Binder edits against a ParB/Sulfiredoxin domain-containing protein from Actinomycetes

The target is a ParB/Sulfiredoxin domain-containing protein from Actinomycetes.

Target sequence: MHYKAKDILRAAGLALLPADDIHVAKDLAQIRAGNPLSPCLMIRGNARKGREAPIADGEHRVCASHYTDENTDIPVKIVKL
Starting binder sequence: DRAYVLSLKPRSPEVAEVAQQILVAYEIFAAVLRSKSPRSARKVQPVFTDAIDEFREELARSRGDRQLRAVLLLAIRIVRELRDALAQ

Structure prediction before any mutation:
């Protein structure tokens, strides 16, 4: 449903992309303009195989949100394959 | 192939689950393309590989269930094709 930006990055095992990444910067401008975030799509991890929960779509939005507030609530859809 | 999966009439919950997994694989593939993220494309590939392996194990156990075997073979082919497309 909604998760904090820092928790999403931790669950996905992702390092924060630079703020000047072209896609991160674009998403940051959208956030600052007051536009709502599209839901991220994450895939359920597999602890048995040591696989973290990858972000299929929304990596740049999560990074951009983290730069504004690491505790930003982000809409997330989780799927299992 | 996606249209075929949507029209399938599953005779068992196992077939329904595999059909749903094929649809989820398409959803993930489309999401990765929209993301324009090479990192997402790389991180999703092992998910597809693991799914293919699980389908193959299930196929090995699926004696005598013609529909289940057919949908498992289809799932393996589709997910492999989607994974390979992400790797390009």
């Amino acid at each position: 449903m909604h998760y904090k930006a820092k928790d999403i990055l931790r669950a996905a095992g992702l390092a924060l992309l630079p703020a000047d990444d072209i896609h991160v910067a674009k998403d940051l401008a959208q956030i600052r303009a007051g536009n709502p975030l599209s839901p991220c799509l994450m895939i359920r991890g597999n602890a048995r195989k040591g696989r973290e929960a990858p972000i299929a779509d929304g990596e740049h939005r999560v990074c951009a949100s983290h730069y504004t507030d690491e505790n930003t609530d982000i809409p997330v859809k989780i799927v299992k394959l | 192939d996606r249209a075929y999966v949507l029209s399938l009439k599953p005779r068992s919950p196992e077939v329904a689950e595999v059909a749903q997994q094929i649809l989820v694989a398409y959803e993930i593939f489309a999401a990765v393309l929209r993301s324009k993220s090479p990192r997402s494309a790389r991180k999703v590939q092992p998910v597809f590989t693991d799914a293919i392996d699980e389908f193959r194990e299930e196929l090995a156990r699926s004696r005598g269930d013609r529909q289940l075997r057919a949908v498992l073979l289809l799932a393996i082919r589709i997910v492999r094709e989607l994974r390979d497309a992400l790797a390009q």

The structures and the effects on binding described here all come from a structure prediction model; they are presumably reasonable guesses, not measurements.

The first candidate carries p.Gln20Glu/p.Gln21Lys, two neighboring edits in the binder's helix 2 that swap neutral side chains for an acid and a base. What happens to binding?

Prediction: computed binding stays about the same, so the starting design remains the current lead. Residue 20 has no steady contact with the target either before or after. At 21, Gln only grazes the target's Leu81, while Lys packs against it. This presumably counts for little because the edge of the interface gains no charge pairing from either edit.

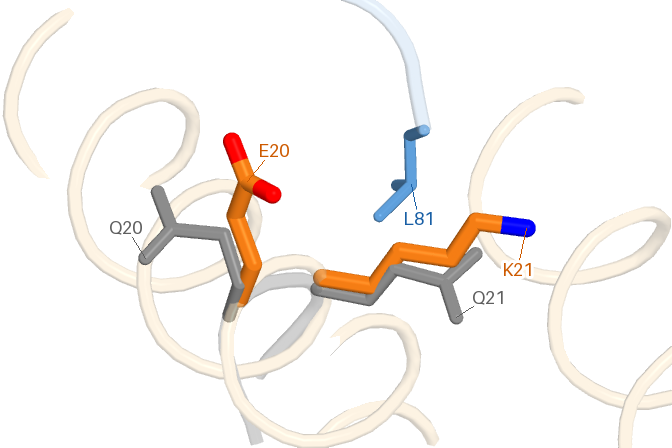
Close-up of p.Gln20Glu/p.Gln21Lys with the target's Leu81; the old side chains are gray, the new ones orange and the target's residue blue. Each close-up shows one of several predicted models, with close polar atoms joined by dashes; a bond that most other predictions lack is treated as absent in the text.

The next candidate makes p.Val44Glu, placing an acid in helix 3 where the current lead has a small nonpolar side chain. Does the target accept it?

Prediction: predicted affinity is lower, and the edit is dropped. Val44 packs on the target's Ile43 and Ala56. Glu44 keeps Ala56 and touches Pro54, but loses Ile43, and nearby Ala31 of the binder loses its contact with Leu41. A likely reason is that a charged side chain is poorly suited to such nonpolar surroundings.

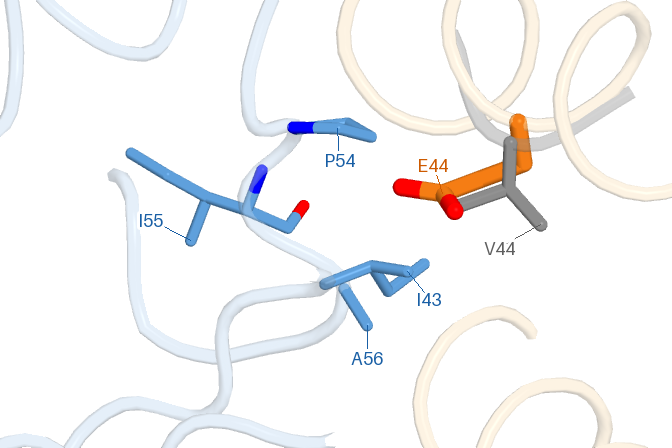
Close-up of p.Val44Glu with the target's Ile43, Pro54, Ile55 and Ala56.

Now consider p.Gln21Asp/p.Val24Phe in helix 2, which adds a negative charge at one position and a large aromatic ring at the other. Up or down?

Prediction: down; the model expects weaker binding, and the current lead stands. Val24 packs on the target's Val79 and Leu81, whereas Phe24 keeps only Val79. Asp21 does pack on Leu81, where Gln21 made only slight contact. The bulk of Phe may fit less well than Val here, but the two edits come together, so the loss can't be assigned to either.

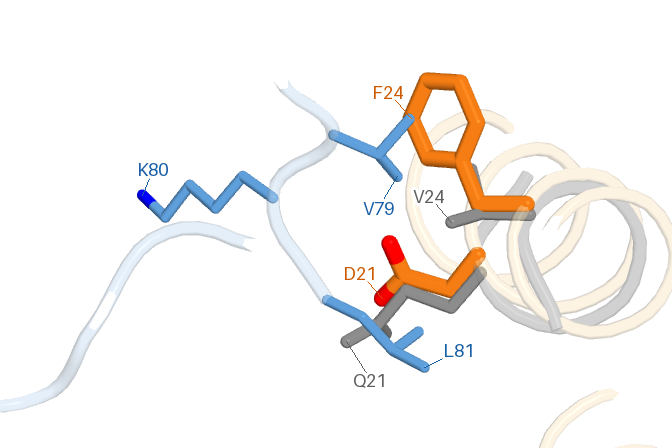
Close-up of p.Gln21Asp/p.Val24Phe with the target's Val79, Lys80 and Leu81.

The edit p.Ala31Ile enlarges a small nonpolar side chain in the middle of helix 2. Does more nonpolar surface help?

Prediction: computed binding goes down by a wide margin, and Ala31 stays. Ala31 packs on the target's Leu41 and Ala56; Ile31 keeps both and adds Asp57. Around it, though, the binder's Ser35 loses Asp57 and Val44 loses Ala56. The extra bulk probably crowds its neighbors, so that a residue with more contacts of its own still leaves a poorer interface.

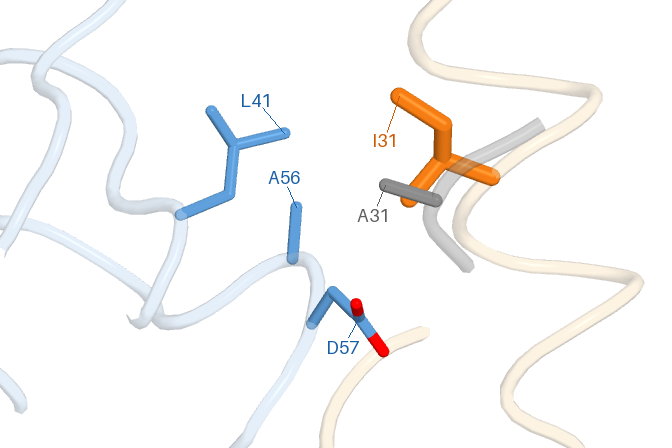
Close-up of p.Ala31Ile with the target's Leu41, Ala56 and Asp57.

What if a small polar residue in helix 3 becomes a large aromatic one, p.Ser40Tyr?

Prediction: predicted affinity is much lower, and the edit isn't kept. Ser40 hydrogen-bonds to the backbone of the target's Ile55 and also to Glu59. The model can't place Tyr40 with any confidence, so its new contacts can't be read. The simplest inference is that Tyr is too large for a place that Ser fills.

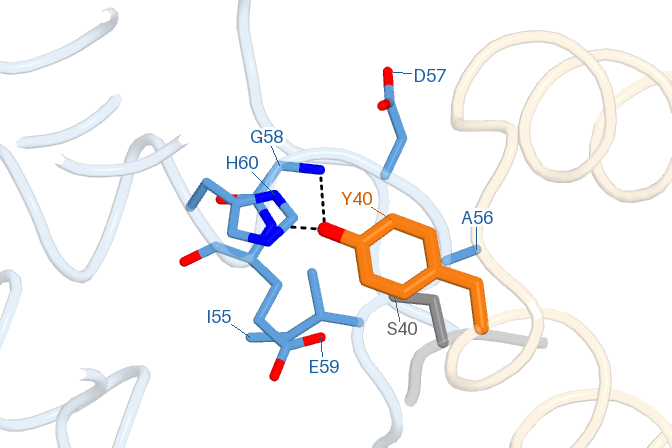
Close-up of p.Ser40Tyr with the target's Ile55, Ala56, Asp57, Gly58, Glu59 and His60.

The next candidate, p.Lys43Arg/p.Asp50Glu, keeps the charge at both of its helix 3 positions but changes the shape of one side chain and the length of the other. Is that enough to matter?

Prediction: it is, and computed binding goes up; this candidate becomes the current lead. Lys43 makes only light contact around the target's Ala12, Leu14 and Pro54, while Arg43 hydrogen-bonds to the backbone of Ala12 and packs on Leu14. Asp50 forms salt bridges with Lys49 and Arg51. Glu50 keeps the one to Arg51, still packs on Lys49, and gains a hydrogen bond to Asn46. The longer acid may simply reach further, but which edit matters more is unknown.

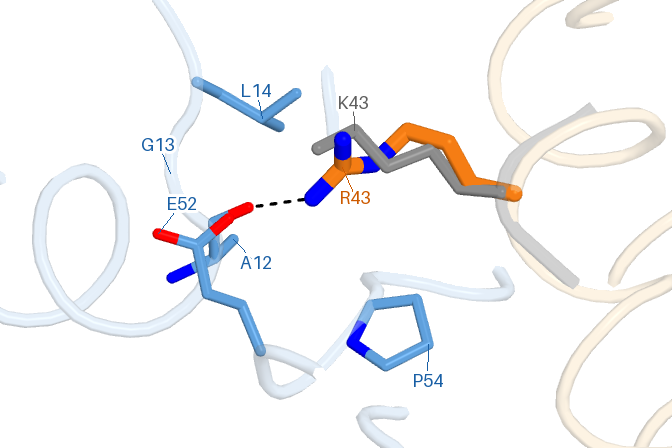
Close-up of p.Lys43Arg with the target's Ala12, Gly13, Leu14, Glu52 and Pro54.

Two residues become His in p.Gln21His/p.Ser40His, one in helix 2 and one in helix 3. How does the current lead respond?

Prediction: the model expects far weaker binding, so neither edit is carried forward. His40 packs on the target's Ile55, Ala56 and Glu59 but has neither of Ser40's hydrogen bonds, to the Ile55 backbone and to Glu59. His21 only grazes Lys80 and Leu81, where Gln21 packs on Leu81. Nearby, the binder's Ser37 also loses its hydrogen bond to Glu59. The larger ring at 40 is a plausible cause, though the pairing leaves this open.

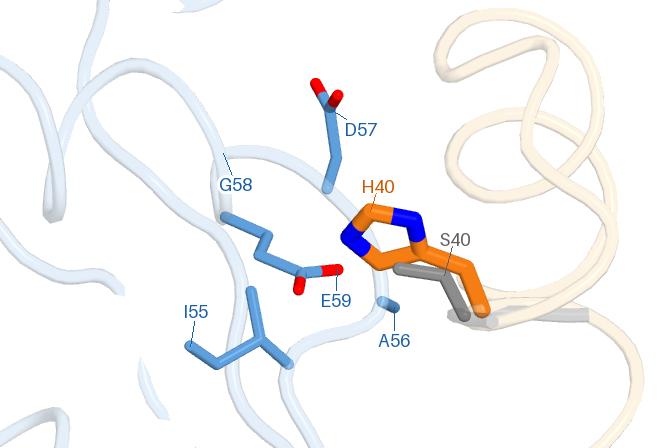
Close-up of p.Ser40His with the target's Ile55, Ala56, Asp57, Gly58 and Glu59.

In p.Val24Ala/p.Ala31Ser, one helix 2 side chain shrinks and another gains a hydroxyl group. Better, worse or neutral?

Prediction: worse, with predicted affinity lower and the current lead unchanged. Val24 packs on the target's Val79 and Leu81; Ala24 barely reaches Val79 and Lys80. Ser31 holds on to Leu41 but loses the packing on Ala56 that Ala31 had. New salt bridges appear elsewhere, from the binder's Glu17 to Lys80 and Glu54 to Lys49, without making up the difference. Lost nonpolar contact is a reasonable explanation, shared between the two edits.

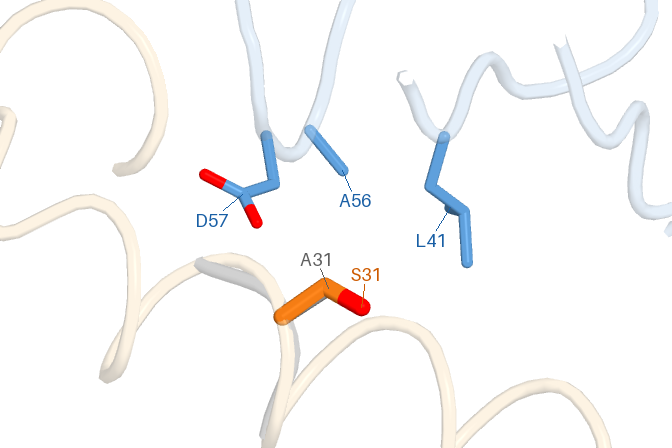
Close-up of p.Ala31Ser with the target's Leu41, Ala56 and Asp57.

The candidate p.Ala31Gly/p.Arg43Gln removes the side chain at 31 in helix 2 and the charge at 43 in helix 3. What does the model make of it?

Prediction: computed binding goes up, and both edits enter the current lead. Gly31 touches the target's Leu41, Ala56 and Asp57 only lightly, where Ala31 packed on the first two. Gln43 keeps the hydrogen bond to the backbone of Ala12 and packs on Pro54 rather than Leu14. The binder's Arg39 now hydrogen-bonds to the backbone of Ala15, and Ser40 packs on Ala56 while giving up its bond to Glu59. Less bulk at 31 may let the helices settle closer, but the edits weren't separated.

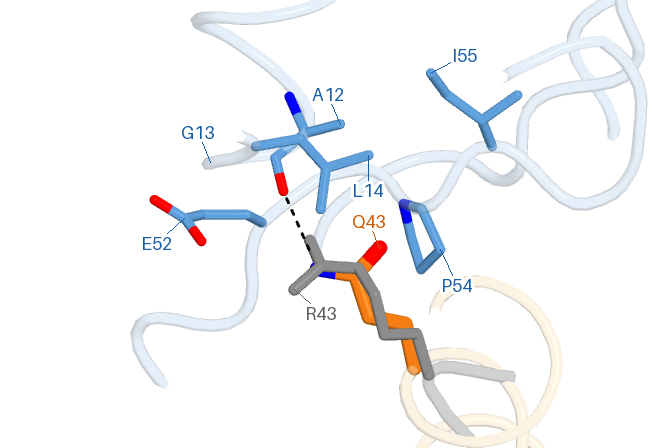
Close-up of p.Arg43Gln with the target's Ala12, Gly13, Leu14, Glu52, Pro54 and Ile55.

With p.Ser40Val, a helix 3 hydroxyl gives way to a nonpolar side chain of modest size. Can the interface do without the polar group?

Prediction: apparently not, as predicted affinity is far lower and Ser40 is retained. Ser40 hydrogen-bonds to the backbone of the target's Ile55 and packs on Ala56. Val40 packs on Ala56 and Glu59, but its side chain can't hydrogen-bond, which likely accounts for part of the loss. Elsewhere in the binder, Ser35 loses Asp57 and Lys36 loses His23.

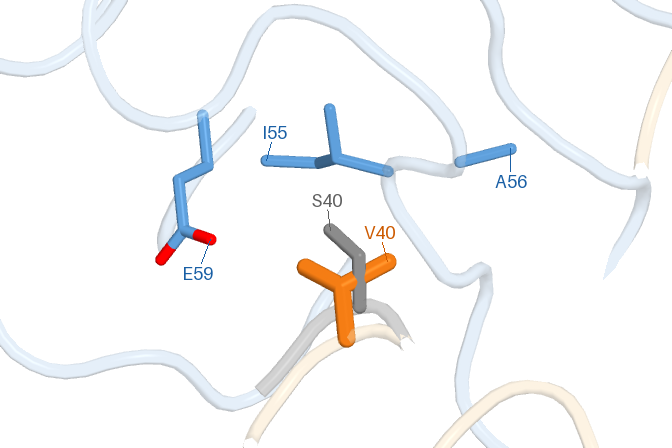
Close-up of p.Ser40Val with the target's Ile55, Ala56 and Glu59.

Another pair in helix 3, p.Gln45Met/p.Glu50Asp, trades a polar side chain for a nonpolar one and shortens an acid. Which way does binding move?

Prediction: the expected binding is weaker, and the lead keeps Gln45 and Glu50. Residue 45 has no steady target contact in either form. Asp50 makes salt bridges with the target's Lys49 and Arg51, yet loses Glu50's hydrogen bond to Asn46, and the binder's Val47 no longer packs on Pro54. The shorter acid may reach less well, though the effect of Met45 isn't isolated.

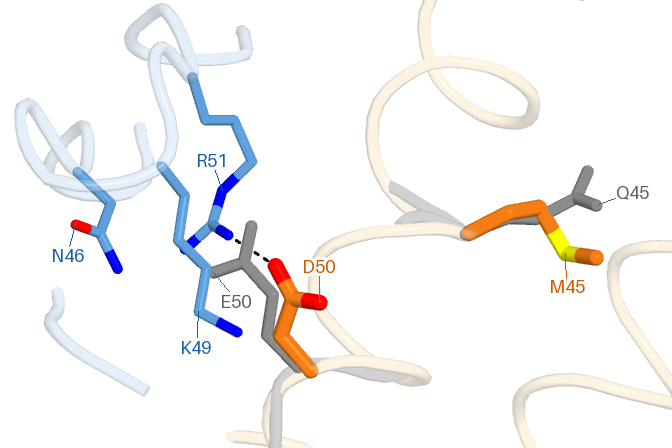
Close-up of p.Gln45Met/p.Glu50Asp with the target's Asn46, Lys49 and Arg51.

The edit p.Ala51Leu puts a larger nonpolar side chain in helix 3. Does the added size pay off?

Prediction: it doesn't; computed binding goes down and Ala51 stays. Both Ala51 and Leu51 pack on the target's Leu81. What changes is next door, where the binder's Val47 loses its contacts with Pro54 and Leu81. Leu51 seems to take space that Val47 was using.

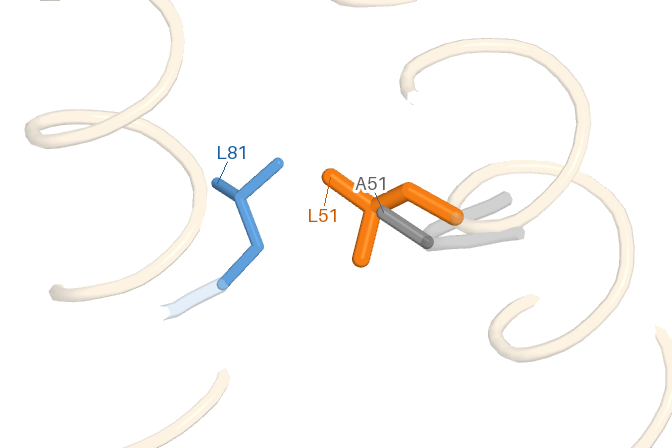
Close-up of p.Ala51Leu with the target's Leu81.

In the loop between helices 2 and 3, p.Ser37Lys replaces a small polar residue with a long, positively charged one. What follows?

Prediction: a large drop in predicted affinity, and the edit is rejected. Ser37 hydrogen-bonds to the target's Glu59. Lys37 has a charge opposite to that of Glu59, but the model shows it packing on His23 and His60 instead. The binder's Arg39 also loses its hydrogen bond to the Ala15 backbone, and Ser40 its packing on Ala56. Probably the long side chain is too big for the spot Ser occupies.

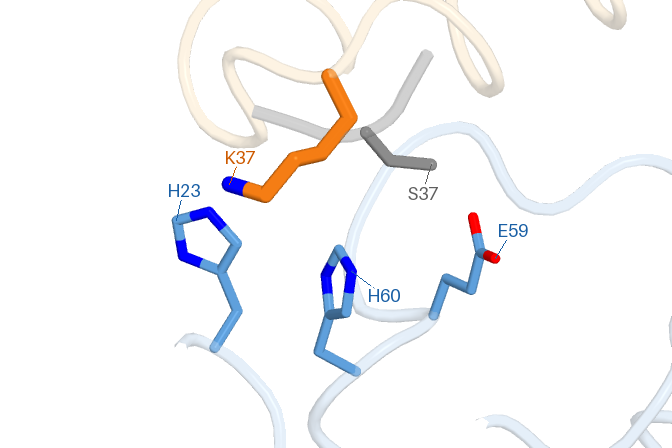
Close-up of p.Ser37Lys with the target's His23, Glu59 and His60.

Helix 2 is next, with p.Ile28Phe exchanging a branched nonpolar side chain for an aromatic one. Is one greasy residue as good as another?

Prediction: not here, since computed binding falls sharply and Ile28 remains. Ile28 packs on the target's Ile43, Val79 and Leu81. Phe28 keeps all three and adds Leu41, while the binder's Val47 loses Pro54. These contacts don't explain so large a drop; a poor fit of the bigger ring is possible, but isn't shown.

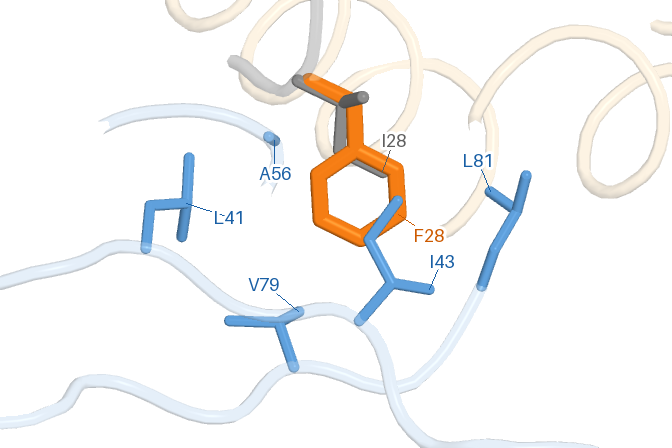
Close-up of p.Ile28Phe with the target's Leu41, Ile43, Ala56, Val79 and Leu81.

The pair p.Arg39Ile/p.Ser40Ala strips polar groups from two adjacent helix 3 residues. What does the target lose or gain?

Prediction: predicted affinity is lower, so the current lead is unchanged. Arg39 packs on the target's Leu14, Leu17 and Glu59, forms a salt bridge with Glu59, and hydrogen-bonds to the Ala15 backbone; Ile39 only packs on Glu59. Ala40 keeps the contact with Ala56 but not the hydrogen bond to the Ile55 backbone. Neither new side chain can replace the lost polar contacts, a likely reason for the decline, with the shares unknown.

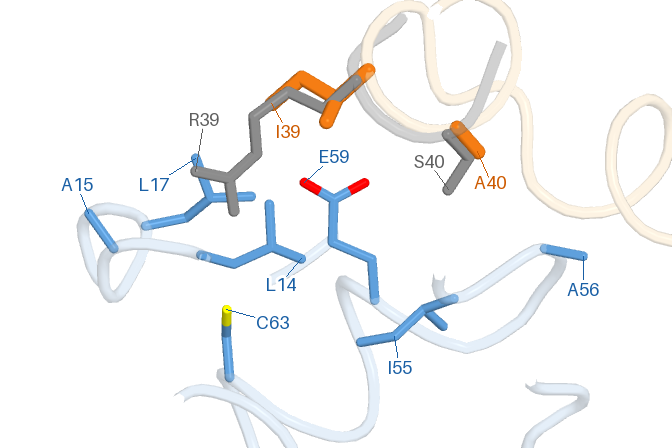
Close-up of p.Arg39Ile/p.Ser40Ala with the target's Leu14, Ala15, Leu17, Ile55, Ala56, Glu59 and Cys63.

At the very start of the chain, p.Asp1Pro swaps a flexible, charged residue for a rigid, neutral one. Can such an edit register at all?

Prediction: yes, computed binding goes up, and p.Asp1Pro joins the current lead. Neither Asp1 nor Pro1 has a steady contact with the target, and no contact changes elsewhere. The contacts therefore offer no explanation for the gain.

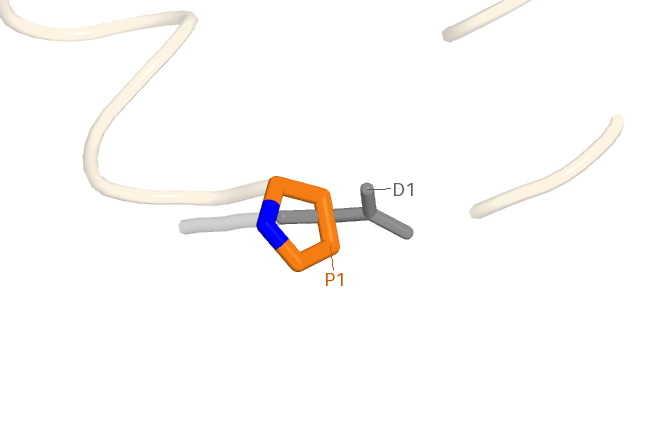
Close-up of p.Asp1Pro, with no target residue close enough to be drawn.

The candidate p.Glu27Asp/p.Glu50Gly shortens an acid in helix 2 and removes another in helix 3. How much depends on those side chains?

Prediction: enough that expected binding weakens, and both Glu residues stay. Glu27 packs on the target's Leu41 and forms a salt bridge with Lys77; Asp27 barely meets either. Glu50 bonds to Asn46 and Arg51 and packs on Lys49, while Gly50 only grazes Lys49. Shorter reach and a lost charge fit the result, but the two effects can't be told apart.

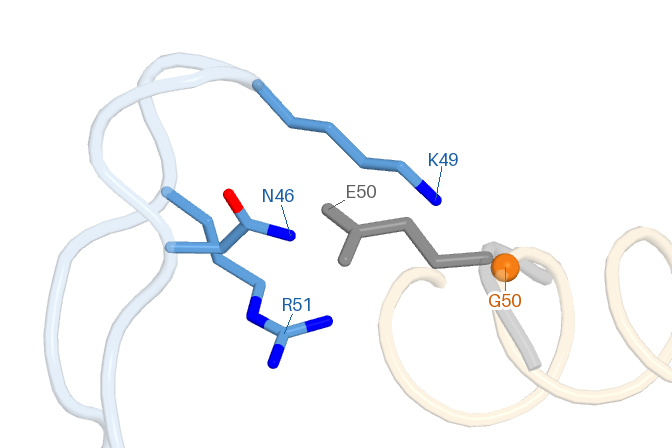
Close-up of p.Glu50Gly with the target's Asn46, Lys49 and Arg51.

Finally, p.Glu27Pro/p.Lys36Ile puts Pro within helix 2 and a nonpolar residue in the loop that follows it. Where does this leave the complex?

Prediction: predicted affinity is far lower, and the binder shifts on the target. Pro27 has no steady contact, so the salt bridge to Lys77 is gone. Ile36 packs on Ala56, where Lys36 packed on His23. The binder's Val24 loses Val79 and Leu81, and Ile28 loses Ile43. Pro commonly disrupts helices, which may contribute, although p.Lys36Ile isn't tested alone.

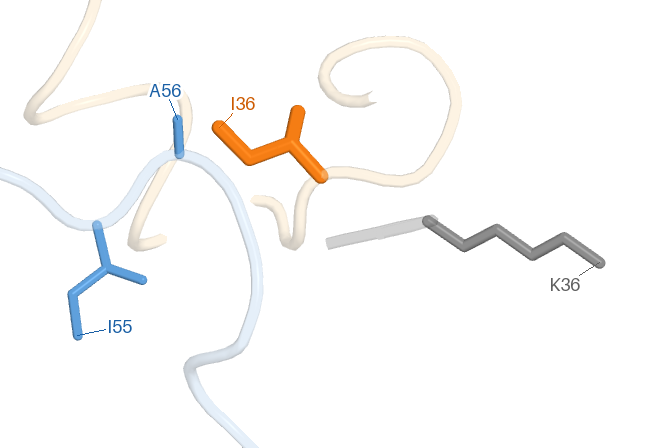
Close-up of p.Lys36Ile with the target's Ile55 and Ala56, the old binder laid onto the new pose.

The overall best is therefore the lead that took up p.Asp1Pro. Relative to the start it carries p.Asp1Pro/p.Ala31Gly/p.Lys43Gln/p.Asp50Glu, and its predicted affinity is far higher.

Best binder sequence: PRAYVLSLKPRSPEVAEVAQQILVAYEIFAGVLRSKSPRSARQVQPVFTEAIDEFREELARSRGDRQLRAVLLLAIRIVRELRDALAQ

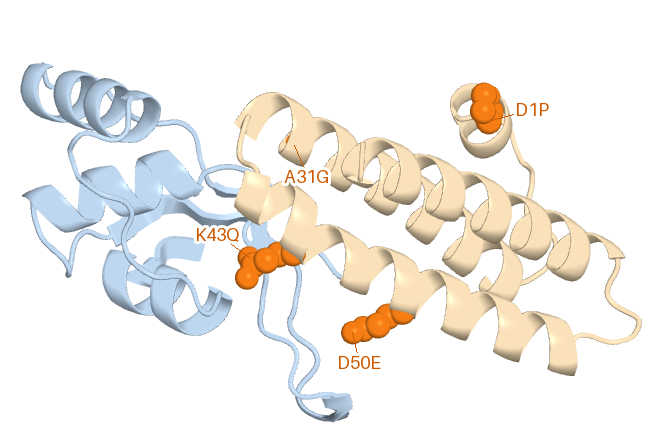
The whole final complex, with the target pale blue, the binder pale orange and the side chains that differ from the start shown as orange spheres.

What does this target want from a binder? The predictions favor a nonpolar patch on helix 2, where Val24 and Ile28 meet the target's Ile43, Val79 and Leu81. Phe at 28 is strongly disfavored; at 24, both Phe and Ala appear only in pairs that lose. Beside them, position 27 favors Glu, which pairs with Lys77. Position 31 wants little bulk: Ile alone is costly, while Gly arrives in a winning pair.

At the turn into helix 3, the predictions favor small polar residues. Ser37 bonds to Glu59, and Lys there is costly. Ser40 bonds to the Ile55 backbone; Tyr and Val each fail alone, and His and Ala fail in company. Arg39 suits Glu59 and the Ala15 backbone, though it is tested only together with residue 40.

Further along helix 3, position 43 favors a polar side chain that reaches the Ala12 backbone, as both Arg and Gln do. Position 44 favors Val over Glu, and position 51 favors Ala over Leu. Position 50 seems to want Glu, facing Asn46, Lys49 and Arg51, since Asp and Gly both do worse there, albeit in pairs. The thing to avoid is extra bulk where the helices sit close to the target, even when it adds contacts of its own. The gain from Pro1 remains unexplained, and is best treated as an observation about this design, not a rule.